Designing a minibinder against FlgN

The target was the flagellar biosynthesis protein FlgN from Methylococcaceae.

Target sequence: MDAKFFPALEKLITQTLQLVTQLQQQLQRETAVLNQFNQPETLTEIALQKRQLVEDIESNYRILGQFLTQQQLPNNQNGLLTCLRRAETNGMAIAVSLENWQQLKLVASECQALNEQNGAAIDLLSRQTQRSLDILKGKPQTTDLYGPGGAARSISSTPRTLASV

Starting binder sequence: DSEERRDAYWKKYEELEEEKEKSEEESEEEEPDDDEEELDEALLLPRIEYYRLAYFLYDFLEDLLGVDFSDFFRRR

The two are predicted to dock like this:
């Protein structure tokens, strides 16, 4: 194992955690805007920030895969943990890398939960807006609150489709 | 299963990107004429990025981090 390899791997894990933490912050900001919904331009700004963060995380993920491939390891958690165990056997201190990896899992899982919550709110708002546009244009109205397949909790629990039934 | 759900996110992402391209062409010729059309257009990019991120996180969490997505969807 090259003497520079593990420090570079540790830095990459830390940088990925920082990016996913920033993504979490944008998703939390998005939740706050959706609850108040008084600045739709802010939603667009957040969307662009999320896009940039995803691209940066994907770039780091690809580099991580190259690191594991150089060690003839699979590009997955088992490959990464094996890589860390090899570094430890060679006398490297892996505690920071292991801690940051575990934190990365927790923060990324929170991002998934936040994204599903926010996505459901955005979808509901989009359906209400489309329904209003259909009425103004004289189009047939649907009465579905949500389609099947992974429906998420609504931000509003009030049944708003009663008049359409 | 998890692969069907991931594919559905990506298909929806692609549909919305196509819709955005059409909307941009129409907007060049014609401005929205009421607040409902302006709001509908403003929600398109946030919807696109939601599905893109859902696809990415599904891939990232399951393949690299070893997180089982079934637990996340049961909490709904």
């Amino acid at each position: 194992m090259d003497a520079k390899f593990f420090p570079a791997l540790e830095k990459l894990i830390t940088q990925t955690l920082q990016l996913v933490t920033q993504l979490q912050q944008q998703l939390q900001r998005e939740t706050a805007v959706l609850n108040q919904f008084n600045q739709p331009e802010t939603l667009t700004e957040i969307a662009l920030q999320k896009r940039q963060l995803v691209e940066d995380i994907e770039s780091n993920y690809r580099i991580l895969g190259q690191f594991l491939t150089q060690q003839q390891l699979p590009n997955n958690q088992n490959g990464l943990l094996t890589c860390l165990r090899r570094a430890e056997t060679n006398g490297m201190a892996i505690a920071v890398s292991l801690e940051n990896w575990q934190q990365l899992k927790l923060v990324a899982s929170e991002c998934q939960a936040l994204n599903e919550q926010n996505g459901a709110a955005i979808d509901l708002l989009s359906r209400q807006t489309q329904r209003s546009l259909d009425i103004l244009k004289g189009k047939p109205q649907t009465t579905d609150l949500y389609g099947p397949g992974g429906a998420a909790r609504s931000i509003s629990s009030t049944p708003r489709t009663l008049a359409s039934v | 299963d998890s692969e069907e759900r991931r594919d559905a996110y990506w298909k929806k992402y692609e549909e919305l990107e196509e819709e955005k391209e059409k909307s941009e062409e129409e907007s060049e010729e014609e401005e929205p004429d009421d607040d409902e059309e302006e709001l509908d257009e403003a929600l398109l990019l946030p919807r696109i990025e939601y599905y893109r991120l859902a696809y990415f996180l599904y891939d990232f969490l399951e393949d690299l981090l070893g997180v089982d997505f079934s637990d996340f969807f049961r909490r709904r």

All structures and binding effects described here were computational predictions, and none was measured by experiment.

Variant 1. What L43F and L57R produced together was far weaker predicted binding. Both leucines lay on the binder's second helix, where L43 had packed against target F37, L125 and S126, and L57 against target C111 and Q112. The variant could not be placed reliably on the target. Extra bulk at 43 or a partly buried charge at 57 could have been responsible, and the starting design remained the parent sequence.

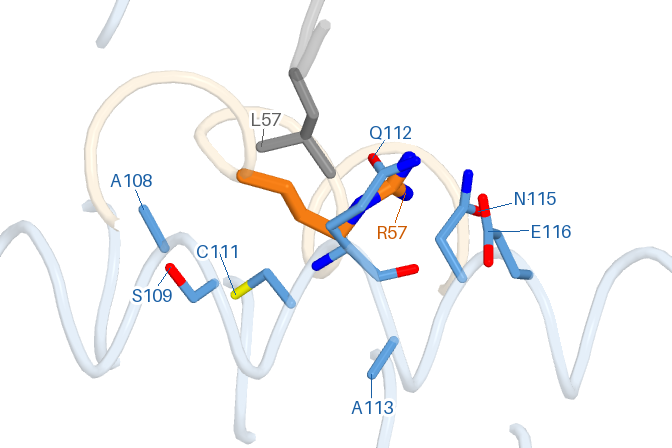
L57R, overlaid on the parent's pose near target C111 and Q112, with the old side chain in gray, the new one in orange and target residues in blue. Dashes in these pictures mark polar contacts in a single prediction; only those that persist from model to model count as bonds in the text.

Variant 2. The variant carrying D40A, R47E and L64G was predicted to bind about as well as the parent sequence. On the second helix, A40 only grazed target T129 and L133, where D40 had packed. E47 still reached target I122 and S126, but replaced a salt bridge to D123 with like charges close together. Binder L64 had packed against target Y61, L64, N76 and W101, whereas glycine made only a backbone hydrogen bond to Y61. The lost contacts were apparently dispensable or compensated. Nothing was carried forward.

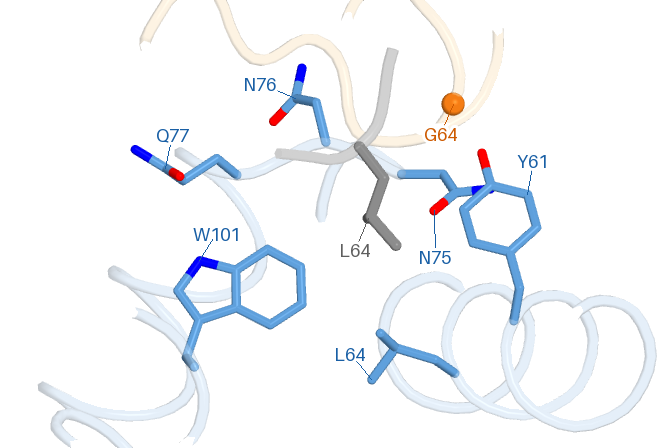
L64G beside target Y61, N76, Q77 and W101.

Variant 3. Introduced together, E49M and L64G were an improvement for predicted binding. Binder E49, in the middle of the second helix, had touched target A47 and formed a salt bridge with R51. M49 gave up the bridge but packed against A47, K50 and R51, while binder L53 gained contacts with target K50 and V54. Lysine and arginine have long nonpolar stems, which plausibly suited methionine. G64 again traded side-chain packing for a backbone hydrogen bond to target Y61. Neither substitution was tested alone, so the credit belonged to the pair. This variant became the parent sequence.

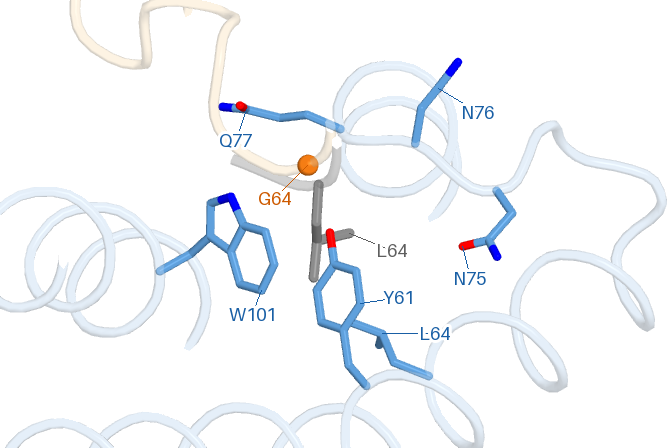
L64G with target Y61, N75, N76, Q77 and W101.

Variant 4. L39A with R47K seemed to leave predicted affinity intact. Near the start of the second helix, L39 had rested on target F37 and P40, while alanine merely brushed T129. Binder L43 picked up a contact with target F37, perhaps compensating. K47 packed against target I122 as arginine had, consistent with either long side chain serving there. The parent sequence was retained.

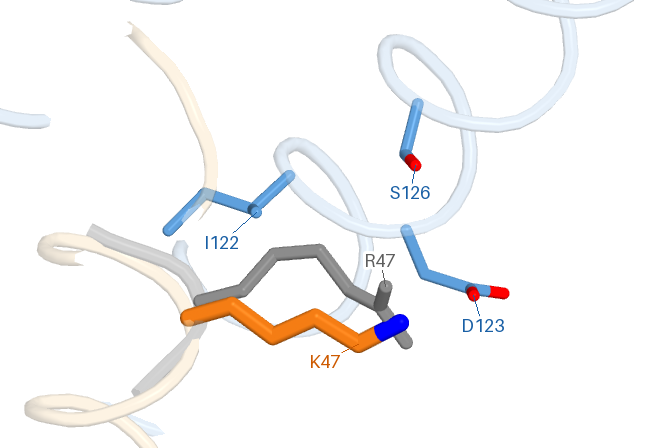
R47K beside target I122, D123 and S126.

Variant 5. The combination of L45M, L53F and F56Y was predicted to weaken binding greatly. All three lay on the second helix. M45 loosened the packing that leucine had made with target A47 and L48. F53 kept target V54 and N115 but lost L27 and K50, and Y56 kept target E58 but lost V54 and I57. The binder also shifted on the target. A rigid ring at 53 and an added hydroxyl at 56 may have fitted these largely nonpolar sites poorly. The variant was dropped.

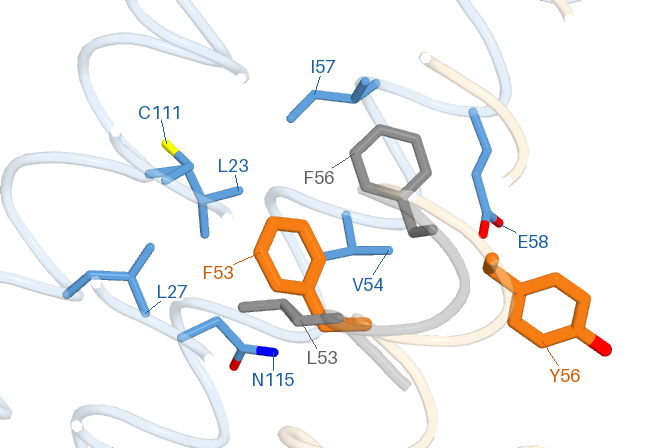
L53F and F56Y among target L23, L27, V54, I57, E58 and N115.

Variant 6. What L39M and L61D produced was essentially unaltered predicted binding. M39 retained target F37 but lost P40. Late in the second helix, L61 had packed against target A108, S109 and Q112, whereas aspartate made only glancing contact with S109. The binder shifted, and its L43, R47 and F56 gained contacts with target F37, S126 and Y61, respectively, which may have offset the losses. The parent sequence stayed the same.

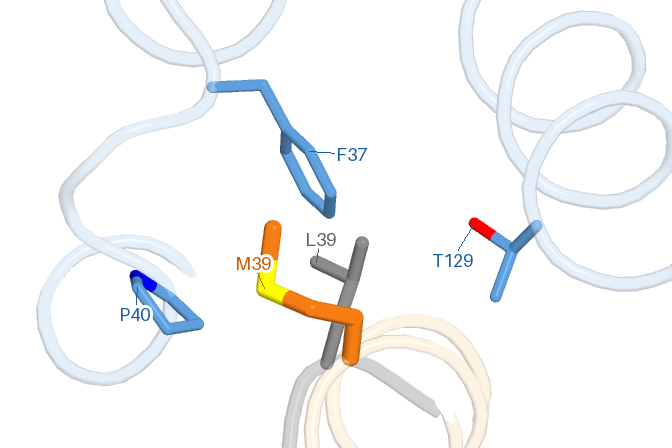
L39M near target F37, P40 and T129.

Variant 7. The variant with Y50L and F73M was expected to bind about as well as the parent sequence. On the second helix, L50 lost tyrosine's packing and hydrogen bond with target E116, but preserved the backbone hydrogen bond to N115 and the packing on N115 and G119. On the third helix, F73 had touched target L98, while methionine found no lasting partner. Neither aromatic ring appeared essential. The substitutions were not kept.

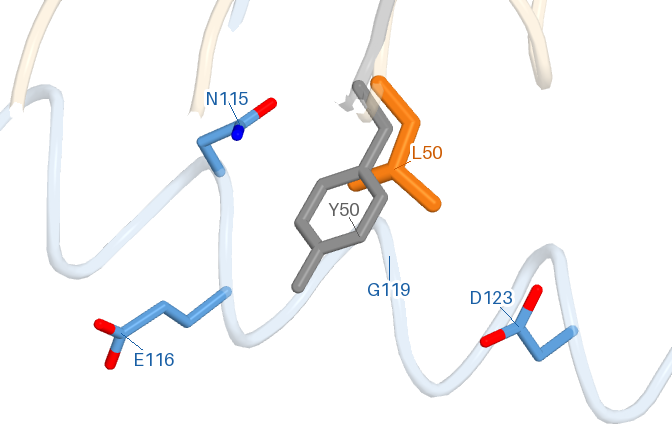
Y50L facing target N115, E116 and G119.

Variant 8. Introduced together, E36V, Y51H and L57Q were a severe setback for predicted binding. On the second helix, E36 had packed against target L133 and L136, Y51 had held no consistent contact, and L57 had lain against C111 and Q112. No dependable binding arrangement emerged for the variant. As in variant 1, L57 had given way to a polar residue, suggesting that this site needed a hydrophobic side chain, although other substitutions were present both times. The parent sequence was retained.

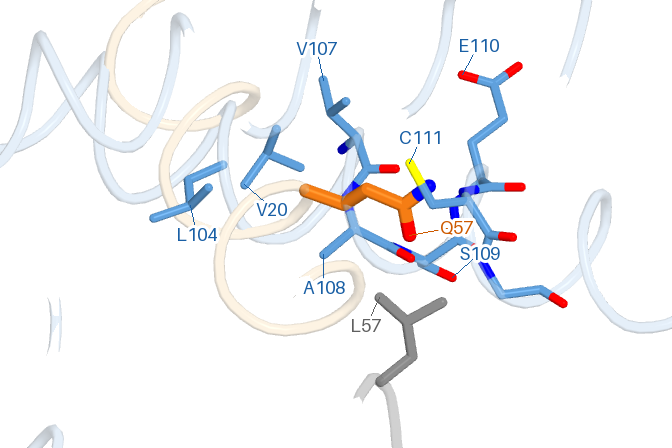
L57Q, overlaid on the parent's pose near target A108, C111 and Q112.

Variant 9. L39Q, L65M and R75H seemed to leave computed affinity intact. Q39 lost target F37 and P40 and only skimmed T129, the third replacement at 39 without an evident cost. In the loop after the second helix, M65 kept leucine's contact with target W101 and exchanged K105 for Y61. Near the binder's C-terminus, H75 removed a positive charge from beside target R85 and made no persistent contact. Relieving that possible repulsion brought no net benefit in this combination, and nothing was carried forward.

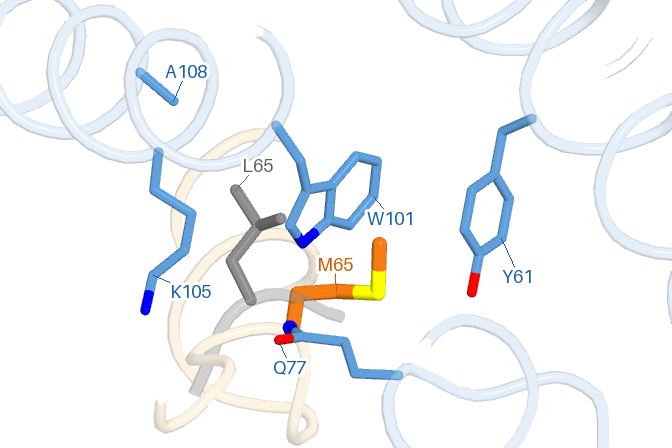
L65M beside target Y61, W101 and K105.

Variant 10. L65M with F72V was predicted to leave binding largely unchanged. M65 kept target W101 and K105, adding L104 and a backbone hydrogen bond to Q77. On the third helix, F72 had packed against target L81, R85, I94 and L98, none of which the smaller valine held. The binder shifted, bringing its V67 against target K105 and its F69 against Q112. These gains may have balanced the loss of the ring. The parent sequence was unchanged.

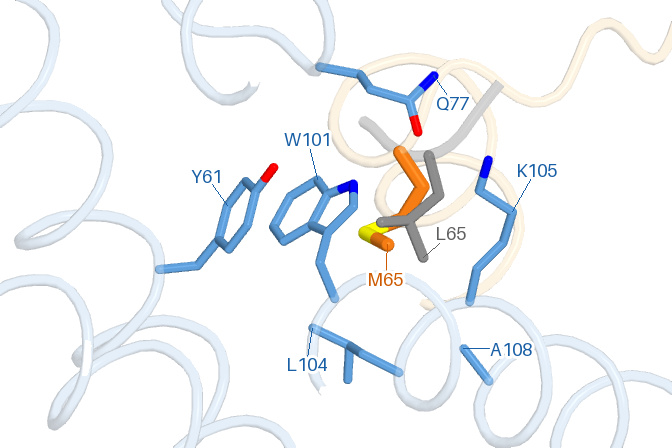
L65M with target Q77, W101, L104 and K105.

Variant 11. What R47N and M49D produced was weaker predicted binding. N47 kept target I122 and added a hydrogen bond to S126. D49 kept target A47 and formed a salt bridge with R51, but lost methionine's packing on K50 and R51. Binder L53 lost target K50 and V54, the contacts gained in variant 3, and binder R52 lost its salt bridge to target E58. Since position 47 had tolerated other replacements, the likelier explanation was that a long nonpolar side chain served position 49 better than an acid. The variant was dropped.

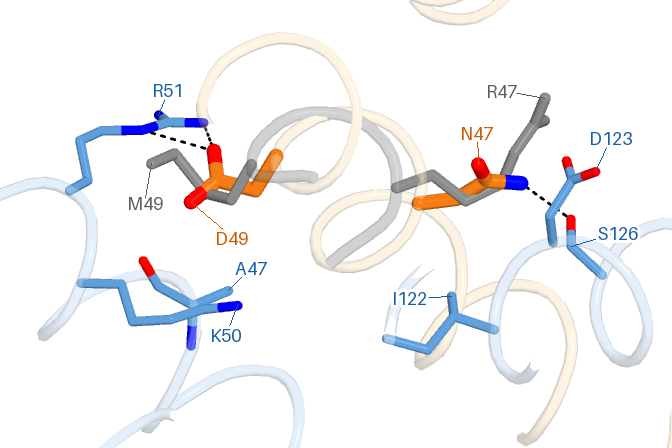
M49D and R47N with target A47, K50, R51, I122 and S126.

Variant 12. The variant carrying Y9A and E36D was modelled as binding about as well as the parent sequence. On the first helix, Y9 had only grazed target E116, so alanine had little to lose. D36, one methylene shorter than glutamate, kept target L133 but no longer reached L136. Both positions appeared peripheral, and neither substitution was kept.

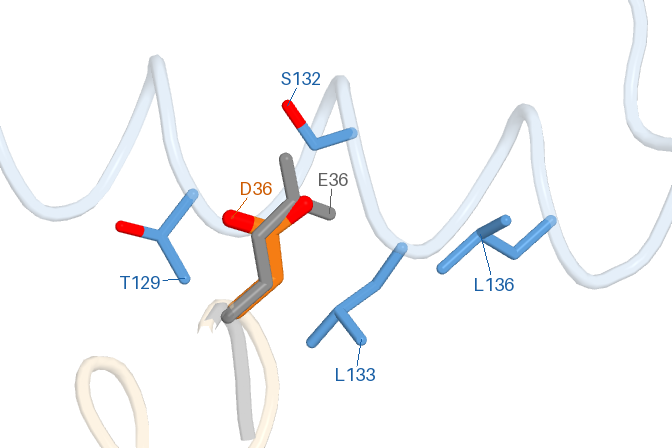
E36D near target S132, L133 and L136.

Variant 13. Introduced together, L53F and G64Q were a setback for predicted binding. F53 lay against target K50, R51 and V54, giving up leucine's contacts with L27 and N115, and binder M49 lost target K50. Q64 packed on target Y61 and made hydrogen bonds to N75 and the Q77 backbone, yet the variant still fared worse. Both variants containing F53 had lost target L27, suggesting that branched leucine fitted this site better than a flat ring, though L53F was never isolated. The parent sequence was retained.

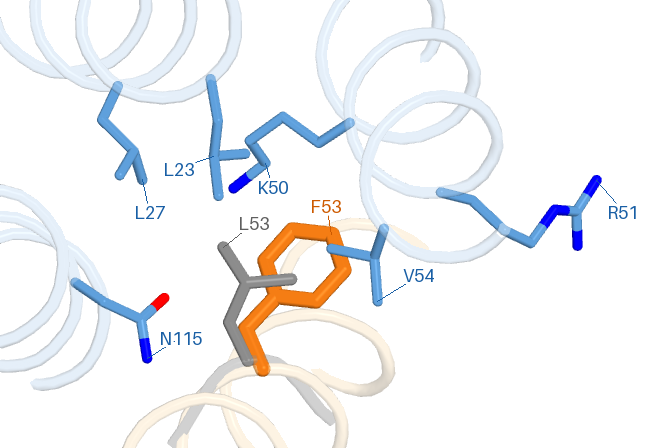
L53F among target L27, K50, R51, V54 and N115.

Variant 14. L43I with F73Y seemed to leave predicted affinity intact. Binder I43 packed against target L125 and S126 just as leucine had, unsurprisingly for a hydrophobic residue of the same size. Y73 lost phenylalanine's contact with target L98 and lightly touched Q102, again suggesting that position 73 contributed little. Neither substitution was carried forward.

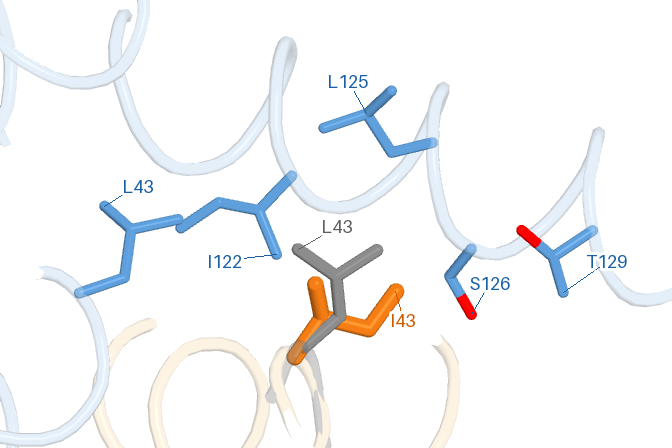
Binder L43I beside target I122, L125 and S126.

Variant 15. D34S, P46A and R47K together were predicted to strengthen binding. Position 34, in the loop before the second helix, had no stable target contact before or after. A46 kept proline's contacts with target L43 and I122 but lost A47, and K47 stayed on target I122. Nearby, binder E38 gained target P40, and binder A42 and L43 both gained target L43. Proline within a helix cannot donate a backbone hydrogen bond, so alanine may have allowed a more regular helix to settle against the target. That remained an inference, since the three changes came together. All three were kept.

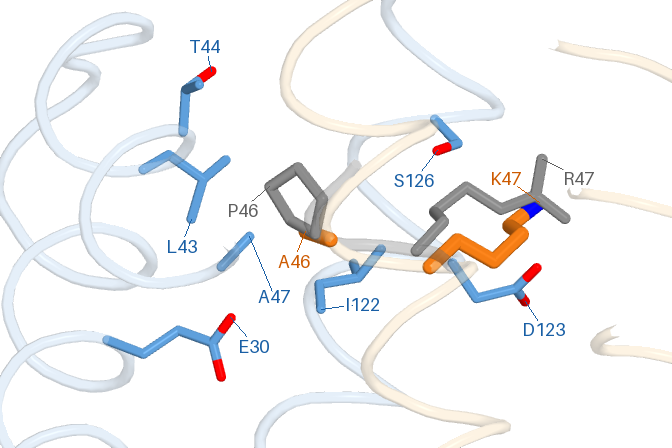
P46A and R47K with target L43, A47, I122 and S126.

Variant 15 was the best design overall. It carried D34S, P46A, R47K, E49M and L64G, and was predicted to bind far better than the starting design, with a confidently modelled interface.

Final binder sequence: DSEERRDAYWKKYEELEEEKEKSEEESEEEEPDSDEEELDEALLLAKIMYYRLAYFLYDFLEDGLGVDFSDFFRRR

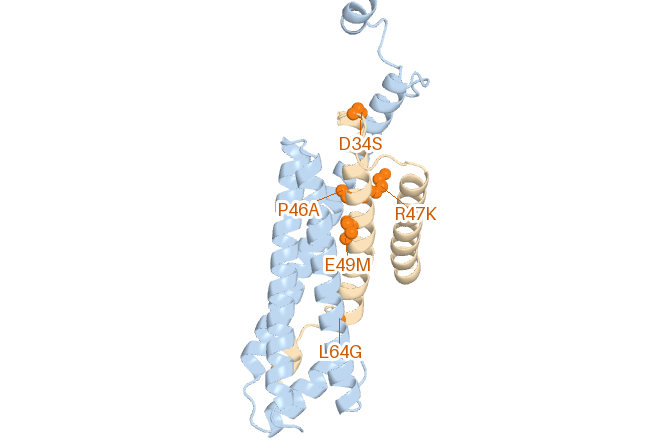
The final complex, with the target in pale blue, the binder in pale orange and the side chains that differ from the start as orange spheres.

The predictions favored a binder that laid a largely hydrophobic face of its second helix along the target's helices. At the centre, they favored leucine at 53, against target L23, L27, K50, V54 and N115, and leucine at 57, against target C111 and Q112. The better designs also had methionine at 49, along target A47, K50 and R51, with glycine at 64, and the best had alanine at 46, against target L43 and I122. Binder L45 on target A47 and L48, and F56 on target V54, I57 and E58, were replaced only in a variant that fared poorly. Binder F60, on target Y61, L104 and A108, and R52, salt-bridged to target E58, were never varied.

The predictions accepted leucine or isoleucine at 43 and leucine or methionine at 65, and tolerated the changes tried at 9, 39, 40, 50, 61, 72, 73 and 75. They argued against a polar or charged residue at 57, phenylalanine at 53 and a short acid at 49, although each lesson came from combined substitutions. Overall, they favored close nonpolar packing at the centre of the interface over added salt bridges or hydrogen bonds.